Tuning a minibinder against an ABM domain protein

The target was an ABM domain-containing protein from Nitrospirota. Its site comprised a helical stretch, the loop after it and a short strand, with nonpolar side chains flanked by charged ones.

Target sequence: MQKGAVRVVARVLAKQNKVEELHAILRGLFGPTRREAGCLSYELLRNEADPTDFTFIETWSSRAAMEAHLTRPHVRQAAMRLPELAAAPLDLRCYANAE

Starting binder, 78 residues: SEAEELLEELEELKKDGSSRFDFIRFLFNVAFVFGKRNPEAYKKIEKILEDLLKSDDEDIKLSEEAYEEIRNIILEAA

Computed backbone of the complex, before any changes:
């Protein structure tokens, strides 16, 4: 892992009747995000036991790159859709390796 | 309530040691609570924080004036 790299976990819980629409919005983030400077990985996971639970696992080359990502138009556009699509606020956390 | 949770988070941001990430996360929470219900409140708070987030300062700190302005916006929008 690159020095100064940061890991981010972002969980988005869909409203029961908005699962497919939320999924489509979140998938739209892959192209723009993976093209950003400093994006080392950007993965979307769906909880097998809870289909409303979408979780991003991300790695950024620096905290600055991660913070820049969070202010990008494609991220902000998706965030403005969450009041209609998500059951709860975005759960956004940064992690360090604890091994 | 959602507004009470935002006010609690705002208090934590006033404390020394808050990071750019903490302010960004707060703005996402504001967008969730007010983005549809009161877009004007969201935009006002976004504008107040925008200049702070663009600063080169290592320490991000809310002025007393910014804190009170954001707090009042939340209370009125709630």
């Amino acid at each position: 892992m690159q020095k100064g790299a940061v890991r981010v976990v972002a969980r988005v819980l869909a409203k029961q009747n908005k699962v497919e629409e939320l999924h489509a919005i979140l998938r739209g983030l892959f192209g723009p995000t993976r093209r950003e400077a400093g994006c080392l990985s950007y993965e979307l996971l769906r909880n097998e036991a809870d289909p409303t639970d979408f979780t991003f696992i991300e790695t950024w080359s620096s905290r600055a790159a991660m913070e820049a990502h969070l202010t990008r138009p494609h991220v902000r556009q998706a965030a403005m859709r969450l009041p209609e699509l998500a059951a709860a606020p975005l759960d956004l956390r940064c992690y360090a390796n604890a091994e | 309530s959602e507004a009470e949770e935002l006010l609690e988070e705002l208090e934590e941001l006033k404390k020394d040691g808050s990071s750019r990430f903490d302010f960004i996360r707060f703005l996402f929470n504001v967008a969730f609570v007010f983005g549809k219900r009161n877009p004007e409140a969201y935009k006002k708070i976004e504008k107040i924080l925008e200049d702070l987030l663009k600063s080169d300062d290592e320490d991000i700190k809310l002025s007393e004036e910014a804190y009170e302005e954001i707090r009042n916006i939340i209370l009125e929008a709630a």

All structures and outcomes here were computed, and none came from the laboratory. Each variant was built from the running best and compared with it. Swaps were always in the binder, and the partners named for a binder residue belong to the target.

The first variant changed phenylalanine 21 to leucine and phenylalanine 28 to methionine. Phe21 had rested against the target's Met66, Leu70, Leu92 and Cys94, and Phe28 against Leu70, Val75, Ala79, Leu90 and Leu92. The prediction was a large loss in affinity. Leu21 reached only Met66, and Met28 only Leu70 and Leu90. The smaller side chains probably could not cover the nonpolar surface that two rings had spanned.

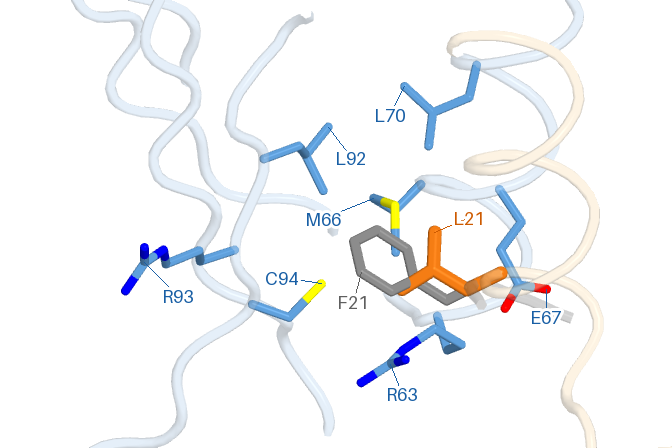
Phenylalanine 21 to leucine near Met66, Leu70 and Leu92, with the old side chain gray, the new one orange and target residues blue. Here and below, any dashes link polar atoms that lie close in one sampled model; the discussion ignores those that don't recur across predictions.

Next came phenylalanine 32 to tyrosine and isoleucine 45 to valine. Phe32 had touched Leu82, Pro83, Ala86, Ala88 and Pro89, while Ile45 had no lasting partner. With both applied, predicted binding was enhanced, and this became the running best. Tyr32 kept the ring's contacts and added hydrogen bonds to the target's backbone at Ala86, Ala87 and Ala88. Loops often expose backbone groups that a hydroxyl can satisfy, a plausible source of the gain, though Val45, still without a partner, could have contributed.

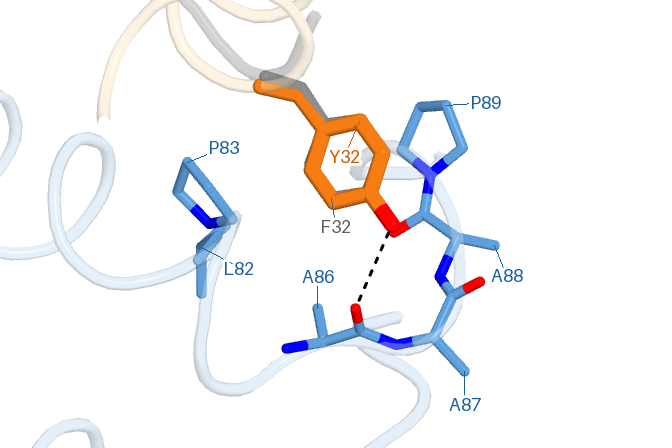
Phenylalanine 32 to tyrosine beside the target's Ala86, Ala87 and Ala88.

Phenylalanine 28 to isoleucine was combined with proline 39 to glutamate and glutamate 46 to glutamine. Phe28 had occupied its nonpolar patch, Pro39 had grazed Met80, and Glu46 had formed a salt bridge with Arg76. The model suggested far lower affinity than before and could not place the binder reliably. Losing both a ring and a charge pair may have been responsible.

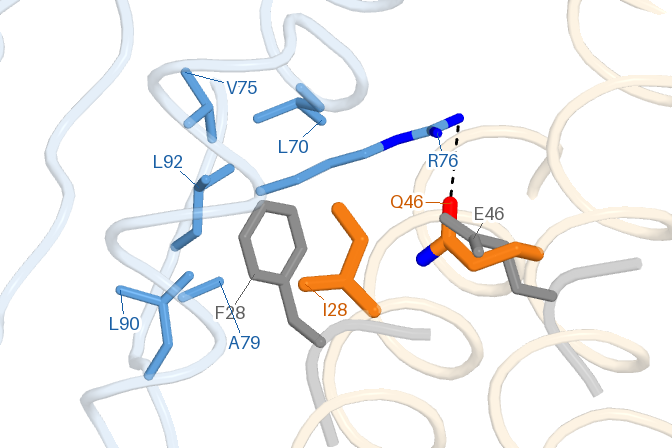
Phenylalanine 28 to isoleucine and glutamate 46 to glutamine, with the target's Leu70, Arg76 and Ala79.

Arginine 20 to tyrosine and glutamate 46 to aspartate altered residues that had formed salt bridges with Glu67 and Arg76, respectively. This variant was predicted to bind less avidly than the running best. Asp46 kept its bridge, but uncharged Tyr20 merely leaned on Glu67. Although new contacts appeared elsewhere, the binder's Phe28 lost Val75 and Leu92, so both charge pairing and packing may have suffered.

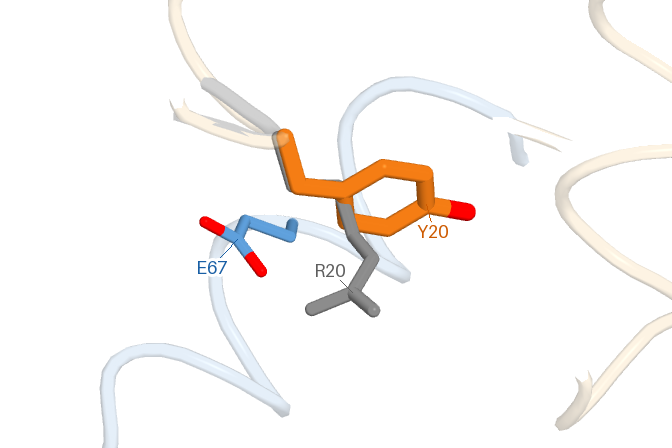
Arginine 20 to tyrosine beside the target's Glu67.

Phenylalanine 28 to tyrosine was paired with tyrosine 32 to glutamine. The first ring had lain on the patch around Leu70, and the second had gripped the target's loop. The computed result was a steep loss in affinity, with no dependable binding arrangement. Glutamine can form hydrogen bonds but lacks a broad ring face, one possible explanation, although neither swap was tested alone.

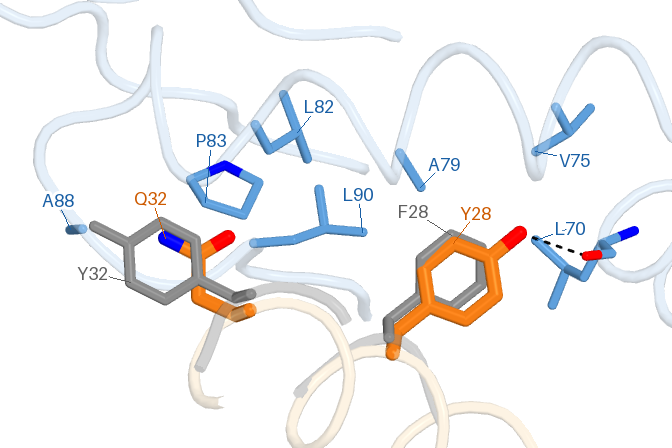
Tyrosine 32 to glutamine and phenylalanine 28 to tyrosine, with the target's Leu70, Ala79 and Pro83.

Phenylalanine 28 to asparagine and glutamate 46 to isoleucine again concerned the ring near Leu70 and the partner of Arg76. Predicted binding was sharply reduced, and the binder's position was uncertain. A small polar group now had to serve a greasy surface and a greasy one a positive charge, and either mismatch could have been costly.

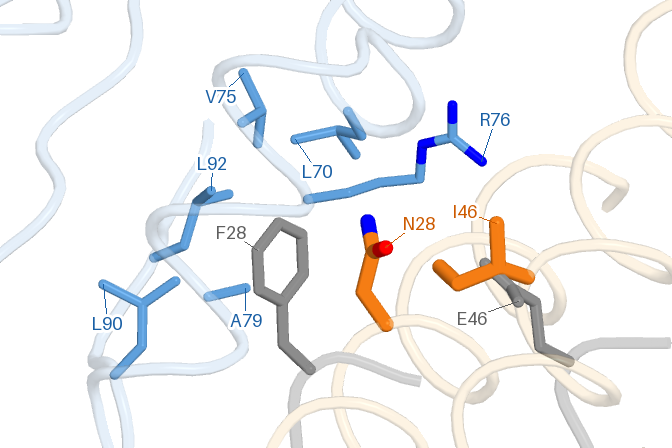
Phenylalanine 28 to asparagine and glutamate 46 to isoleucine, with the target's Leu70, Arg76 and Leu92.

Another variant took arginine 20 to serine, phenylalanine 21 to arginine and asparagine 29 to glutamine. Arg20 had paired with Glu67, Phe21 had joined Met66 and Leu70 to the target's strand, and Asn29 had brushed Pro89 and Leu90. Modelled affinity ended much lower than before, and no trustworthy complex emerged. Putting a charge into the largely nonpolar seat of Phe21 was a likely contributor.

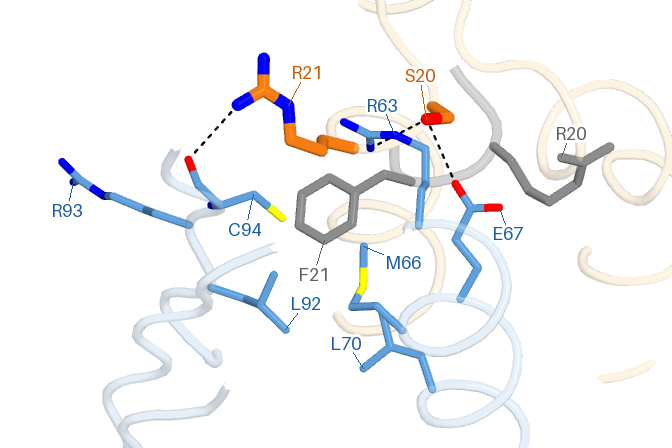
Phenylalanine 21 to arginine and arginine 20 to serine, with the target's Met66, Glu67 and Leu70.

Phenylalanine 28 to tyrosine was then tried with tyrosine 42 to leucine and leucine 53 to serine. Phe28 had its usual nonpolar partners, Tyr42 had touched Met80, and Leu53 had made no consistent contact. The variant was expected to bind more avidly, and all three swaps were carried forward. Tyr28 formed a hydrogen bond to the backbone of Leu70 and lay against Ala79 and Met80. Leu42 kept Met80 and Ser53 reached Thr71, while the binder's Arg20 lost its salt bridge. The hydroxyl may have anchored the ring, though credit could not be divided. Tyr28 was evidently acceptable here, which cast suspicion on Gln32 in the earlier pairing.

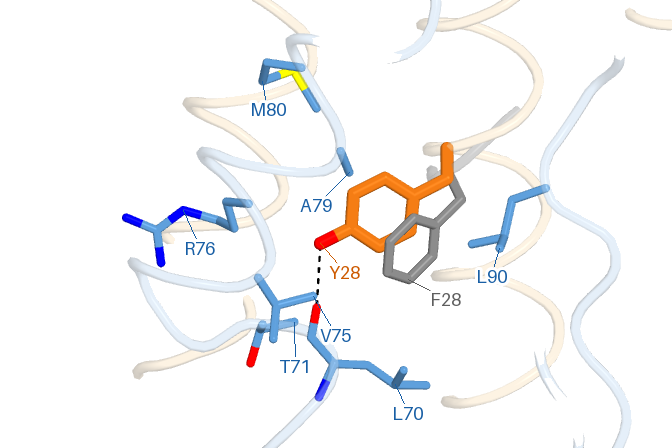
Phenylalanine 28 to tyrosine among the target's Leu70, Ala79 and Met80.

Arginine 20 to tyrosine and glutamate 46 to aspartate were repeated on this background. Arg20 now only rested on Glu67, while Glu46 bridged to Arg76 and touched Met80. The model showed essentially no change in affinity, and the running best stayed. Tyr20 still met Glu67, and Asp46 kept both partners. The same pair had been harmful before, perhaps because Arg20 then had a salt bridge to lose.

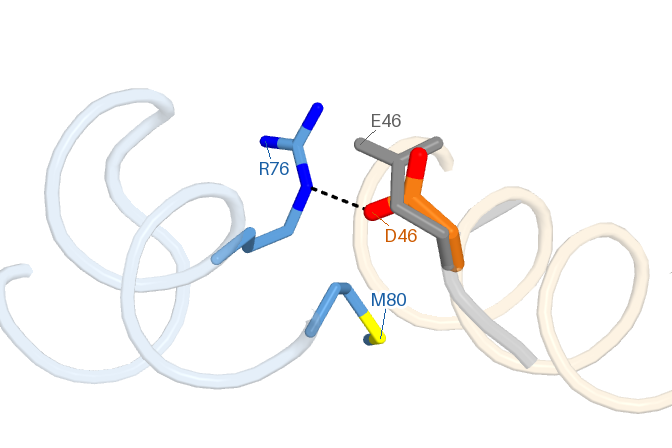
Glutamate 46 to aspartate beside the target's Arg76 and Met80.

Asparagine 29 to isoleucine, alanine 31 to tryptophan and serine 53 to aspartate came together. The old residues had skimmed Pro89, touched Met80 and touched Thr71, respectively. Binding was predicted to be reduced. Ile29 remained marginal, Trp31 added Pro83, and Asp53 gained a hydrogen bond to Thr71 and salt bridges with Arg72 and Arg76. However, the binder's Tyr28 and Leu42 both lost Met80, and its Arg25 lost a hydrogen bond to the Leu92 backbone. The bulky tryptophan may have crowded out its neighbors, outweighing the new contacts.

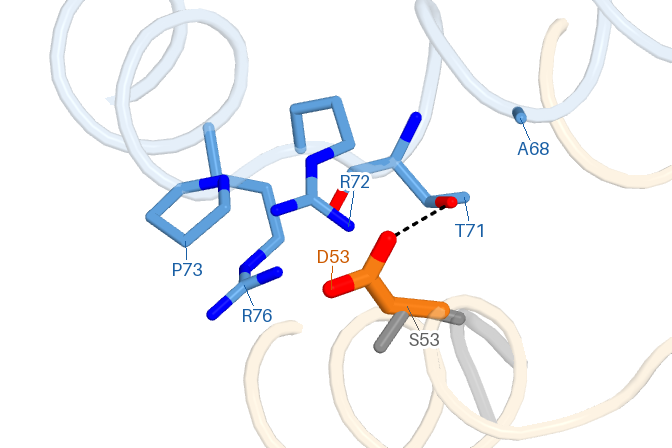
Serine 53 to aspartate near the target's Thr71, Arg72 and Arg76.

Tyrosine 28 to arginine and leucine 42 to isoleucine changed two residues touching Met80, with Tyr28 also contacting Ala79 and the Leu70 backbone. The model put affinity far below its previous level. Arg28 preserved the backbone hydrogen bond and met Arg76 and Ala79, but both swapped residues and the binder's Ala31 lost Met80. The hydrogen bond apparently could not suffice without the surrounding packing, and a positive charge beside Arg76 may have added to the cost.

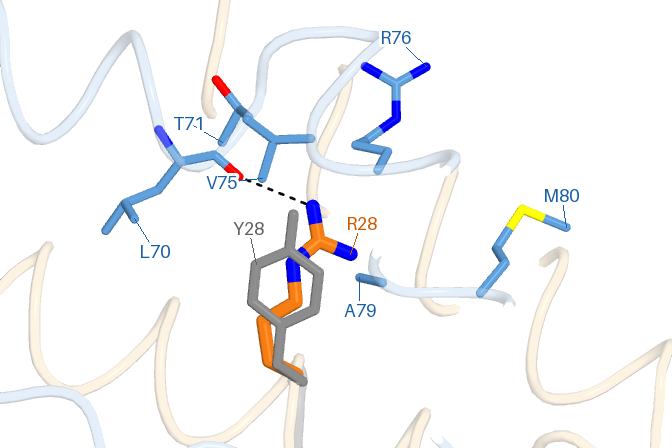
Tyrosine 28 to arginine near the target's Leu70, Arg76 and Met80.

Tyrosine 32 to phenylalanine and leucine 42 to tyrosine restored two starting residues. Tyr32 had held the target's loop, and Leu42 had touched Met80. This variant was expected to bind less avidly. Packing partners were unchanged, but the hydrogen bonds to the loop vanished. That again suggested a useful hydroxyl at position 32, although position 42 could have shared the blame.

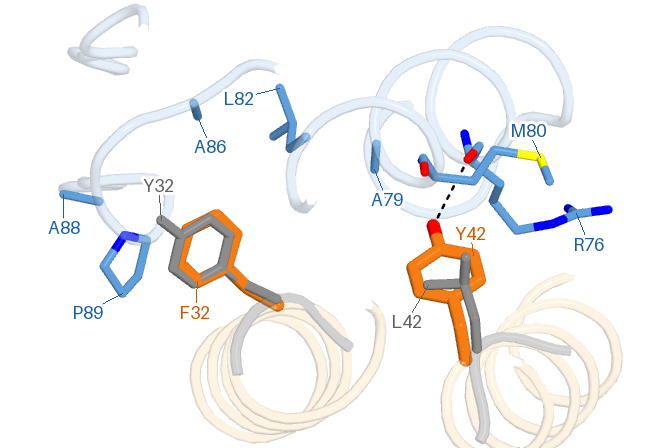
Tyrosine 32 to phenylalanine and leucine 42 to tyrosine, with the target's Met80, Ala86 and Ala88.

Phenylalanine 21 to histidine accompanied lysine 36 to glutamate. Phe21 had spanned the target's helix and strand, while Lys36 had touched Pro83 and lain near the target's like-charged Lys15. A loss in affinity was computed. Glu36 formed a salt bridge with Lys15, and His21 made hydrogen bonds to Arg63 and Glu67 but gave up Leu70, Leu92 and Arg93. The polar gains seemingly did not repay the lost packing.

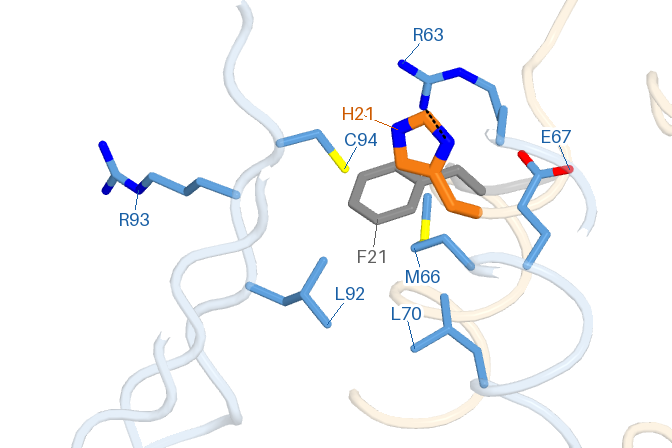
Phenylalanine 21 to histidine among the target's Arg63, Glu67, Leu70 and Leu92.

Leucine 49 to phenylalanine and glutamate 50 to valine altered two residues lying against Arg76. With these applied, modelled binding was greatly reduced. Phe49 retained Arg76, Val50 scarcely reached it, and the binder's Tyr28 and Glu46 lost Met80. Removing an acid near Arg76 or disturbing the packing on Met80 may have mattered, though the contacts hardly explained so large a drop.

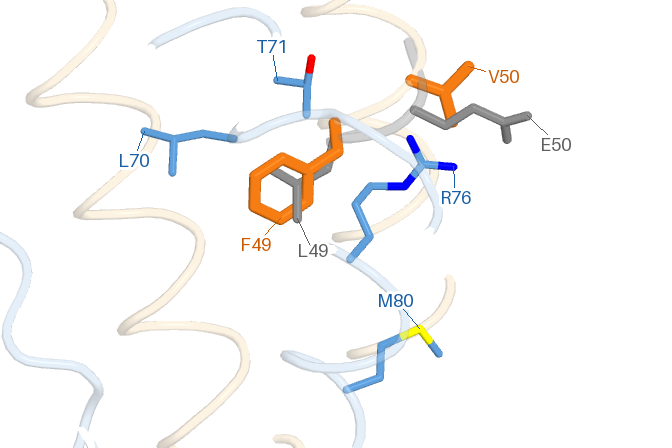
Leucine 49 to phenylalanine and glutamate 50 to valine, with the target's Arg76 and Met80.

Isoleucine 24 to valine was combined with glutamate 46 to aspartate. Ile24 had touched Leu70 and Thr71, and Glu46 had engaged Arg76 and Met80. The model left affinity about where it was, and neither swap was kept. Val24 retained both partners, while Asp46 kept the salt bridge but lost Met80. Each shorter side chain apparently still did the essential job.

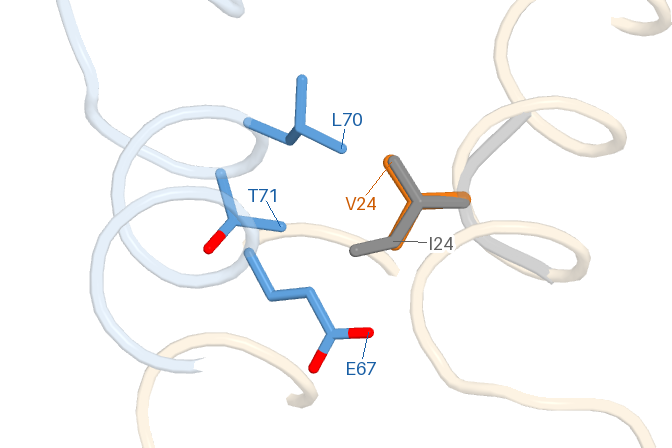
Isoleucine 24 to valine near the target's Glu67, Leu70 and Thr71.

Isoleucine 24 to valine was also paired with aspartate 16 to asparagine. Ile24 had the same two partners, and Asp16 had no stable one. The variant was expected to bind more avidly and became the running best. Val24 again touched Leu70 and Thr71, and Asn16 made no lasting contact, so the contacts did not account for the gain.

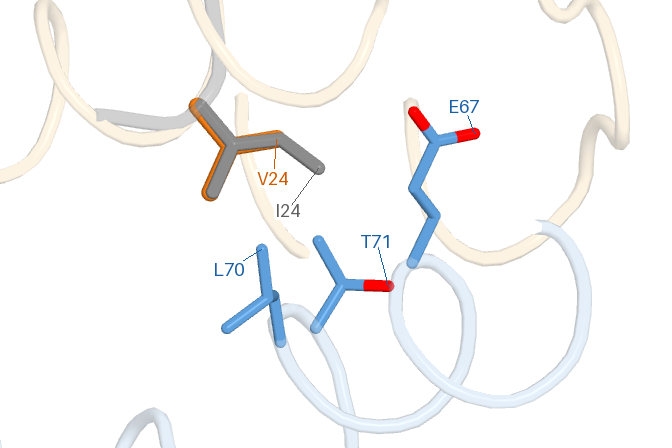
Isoleucine 24 to valine beside the target's Leu70 and Thr71.

Phenylalanine 21 to tyrosine, tyrosine 28 to lysine and leucine 42 to valine were made together. Phe21 had spanned helix and strand, Tyr28 had engaged Leu70, Ala79 and Met80, and Leu42 had touched Met80. The prediction was a large loss in affinity, with no reliable placement of the binder. Lysine may have suited position 28 poorly, as arginine seemed to, but the other swaps could also have hurt.

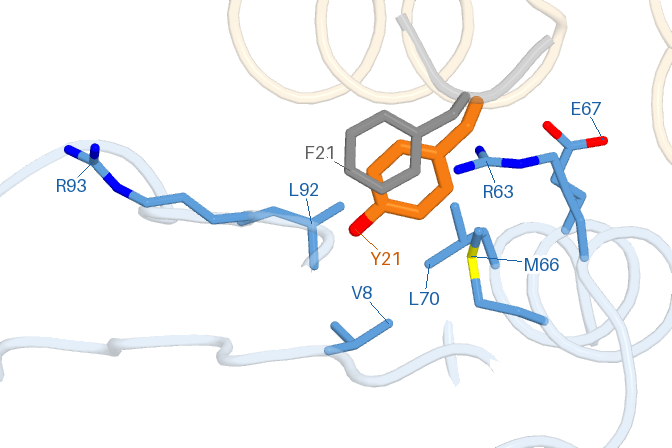
Phenylalanine 21 to tyrosine, laid onto the earlier design's pose, with the target's Met66, Leu70 and Leu92.

The best design overall carried Asn16, Val24, Tyr28, Tyr32, Leu42, Val45 and Ser53. It had a confidently modelled interface and was predicted to bind far better than the start.

Final binder: SEAEELLEELEELKKNGSSRFDFVRFLYNVAYVFGKRNPEALKKVEKILEDLSKSDDEDIKLSEEAYEEIRNIILEAA

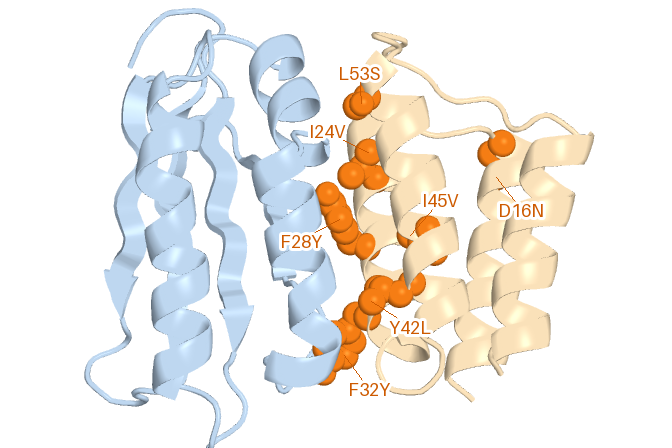
The whole final complex, with the target pale blue, the binder pale orange and side chains that differ from the start as orange spheres.

The predictions favored three aromatic anchors on the binder's second helix. Position 21 did best as phenylalanine, covering the target's Met66, Leu70, Leu92 and Cys94. Positions 28 and 32 did best as tyrosines, each combining ring packing with hydrogen bonding to target backbone, at Leu70 and at Ala86 through Ala88, respectively.

Around these anchors, the predictions favored binder Val24 against Leu70, Ala31 and Leu42 against Met80, and an acid at position 46 facing Arg76, supported by Leu49 and Glu50. They disfavored variants that put nonaromatic or more strongly polar side chains at the anchors, removed acids near Arg76, or added bulk that loosened the hold on Met80. Because swaps came in groups, these preferences remained inferences, but extra polar contacts repeatedly failed to make up for lost nonpolar packing.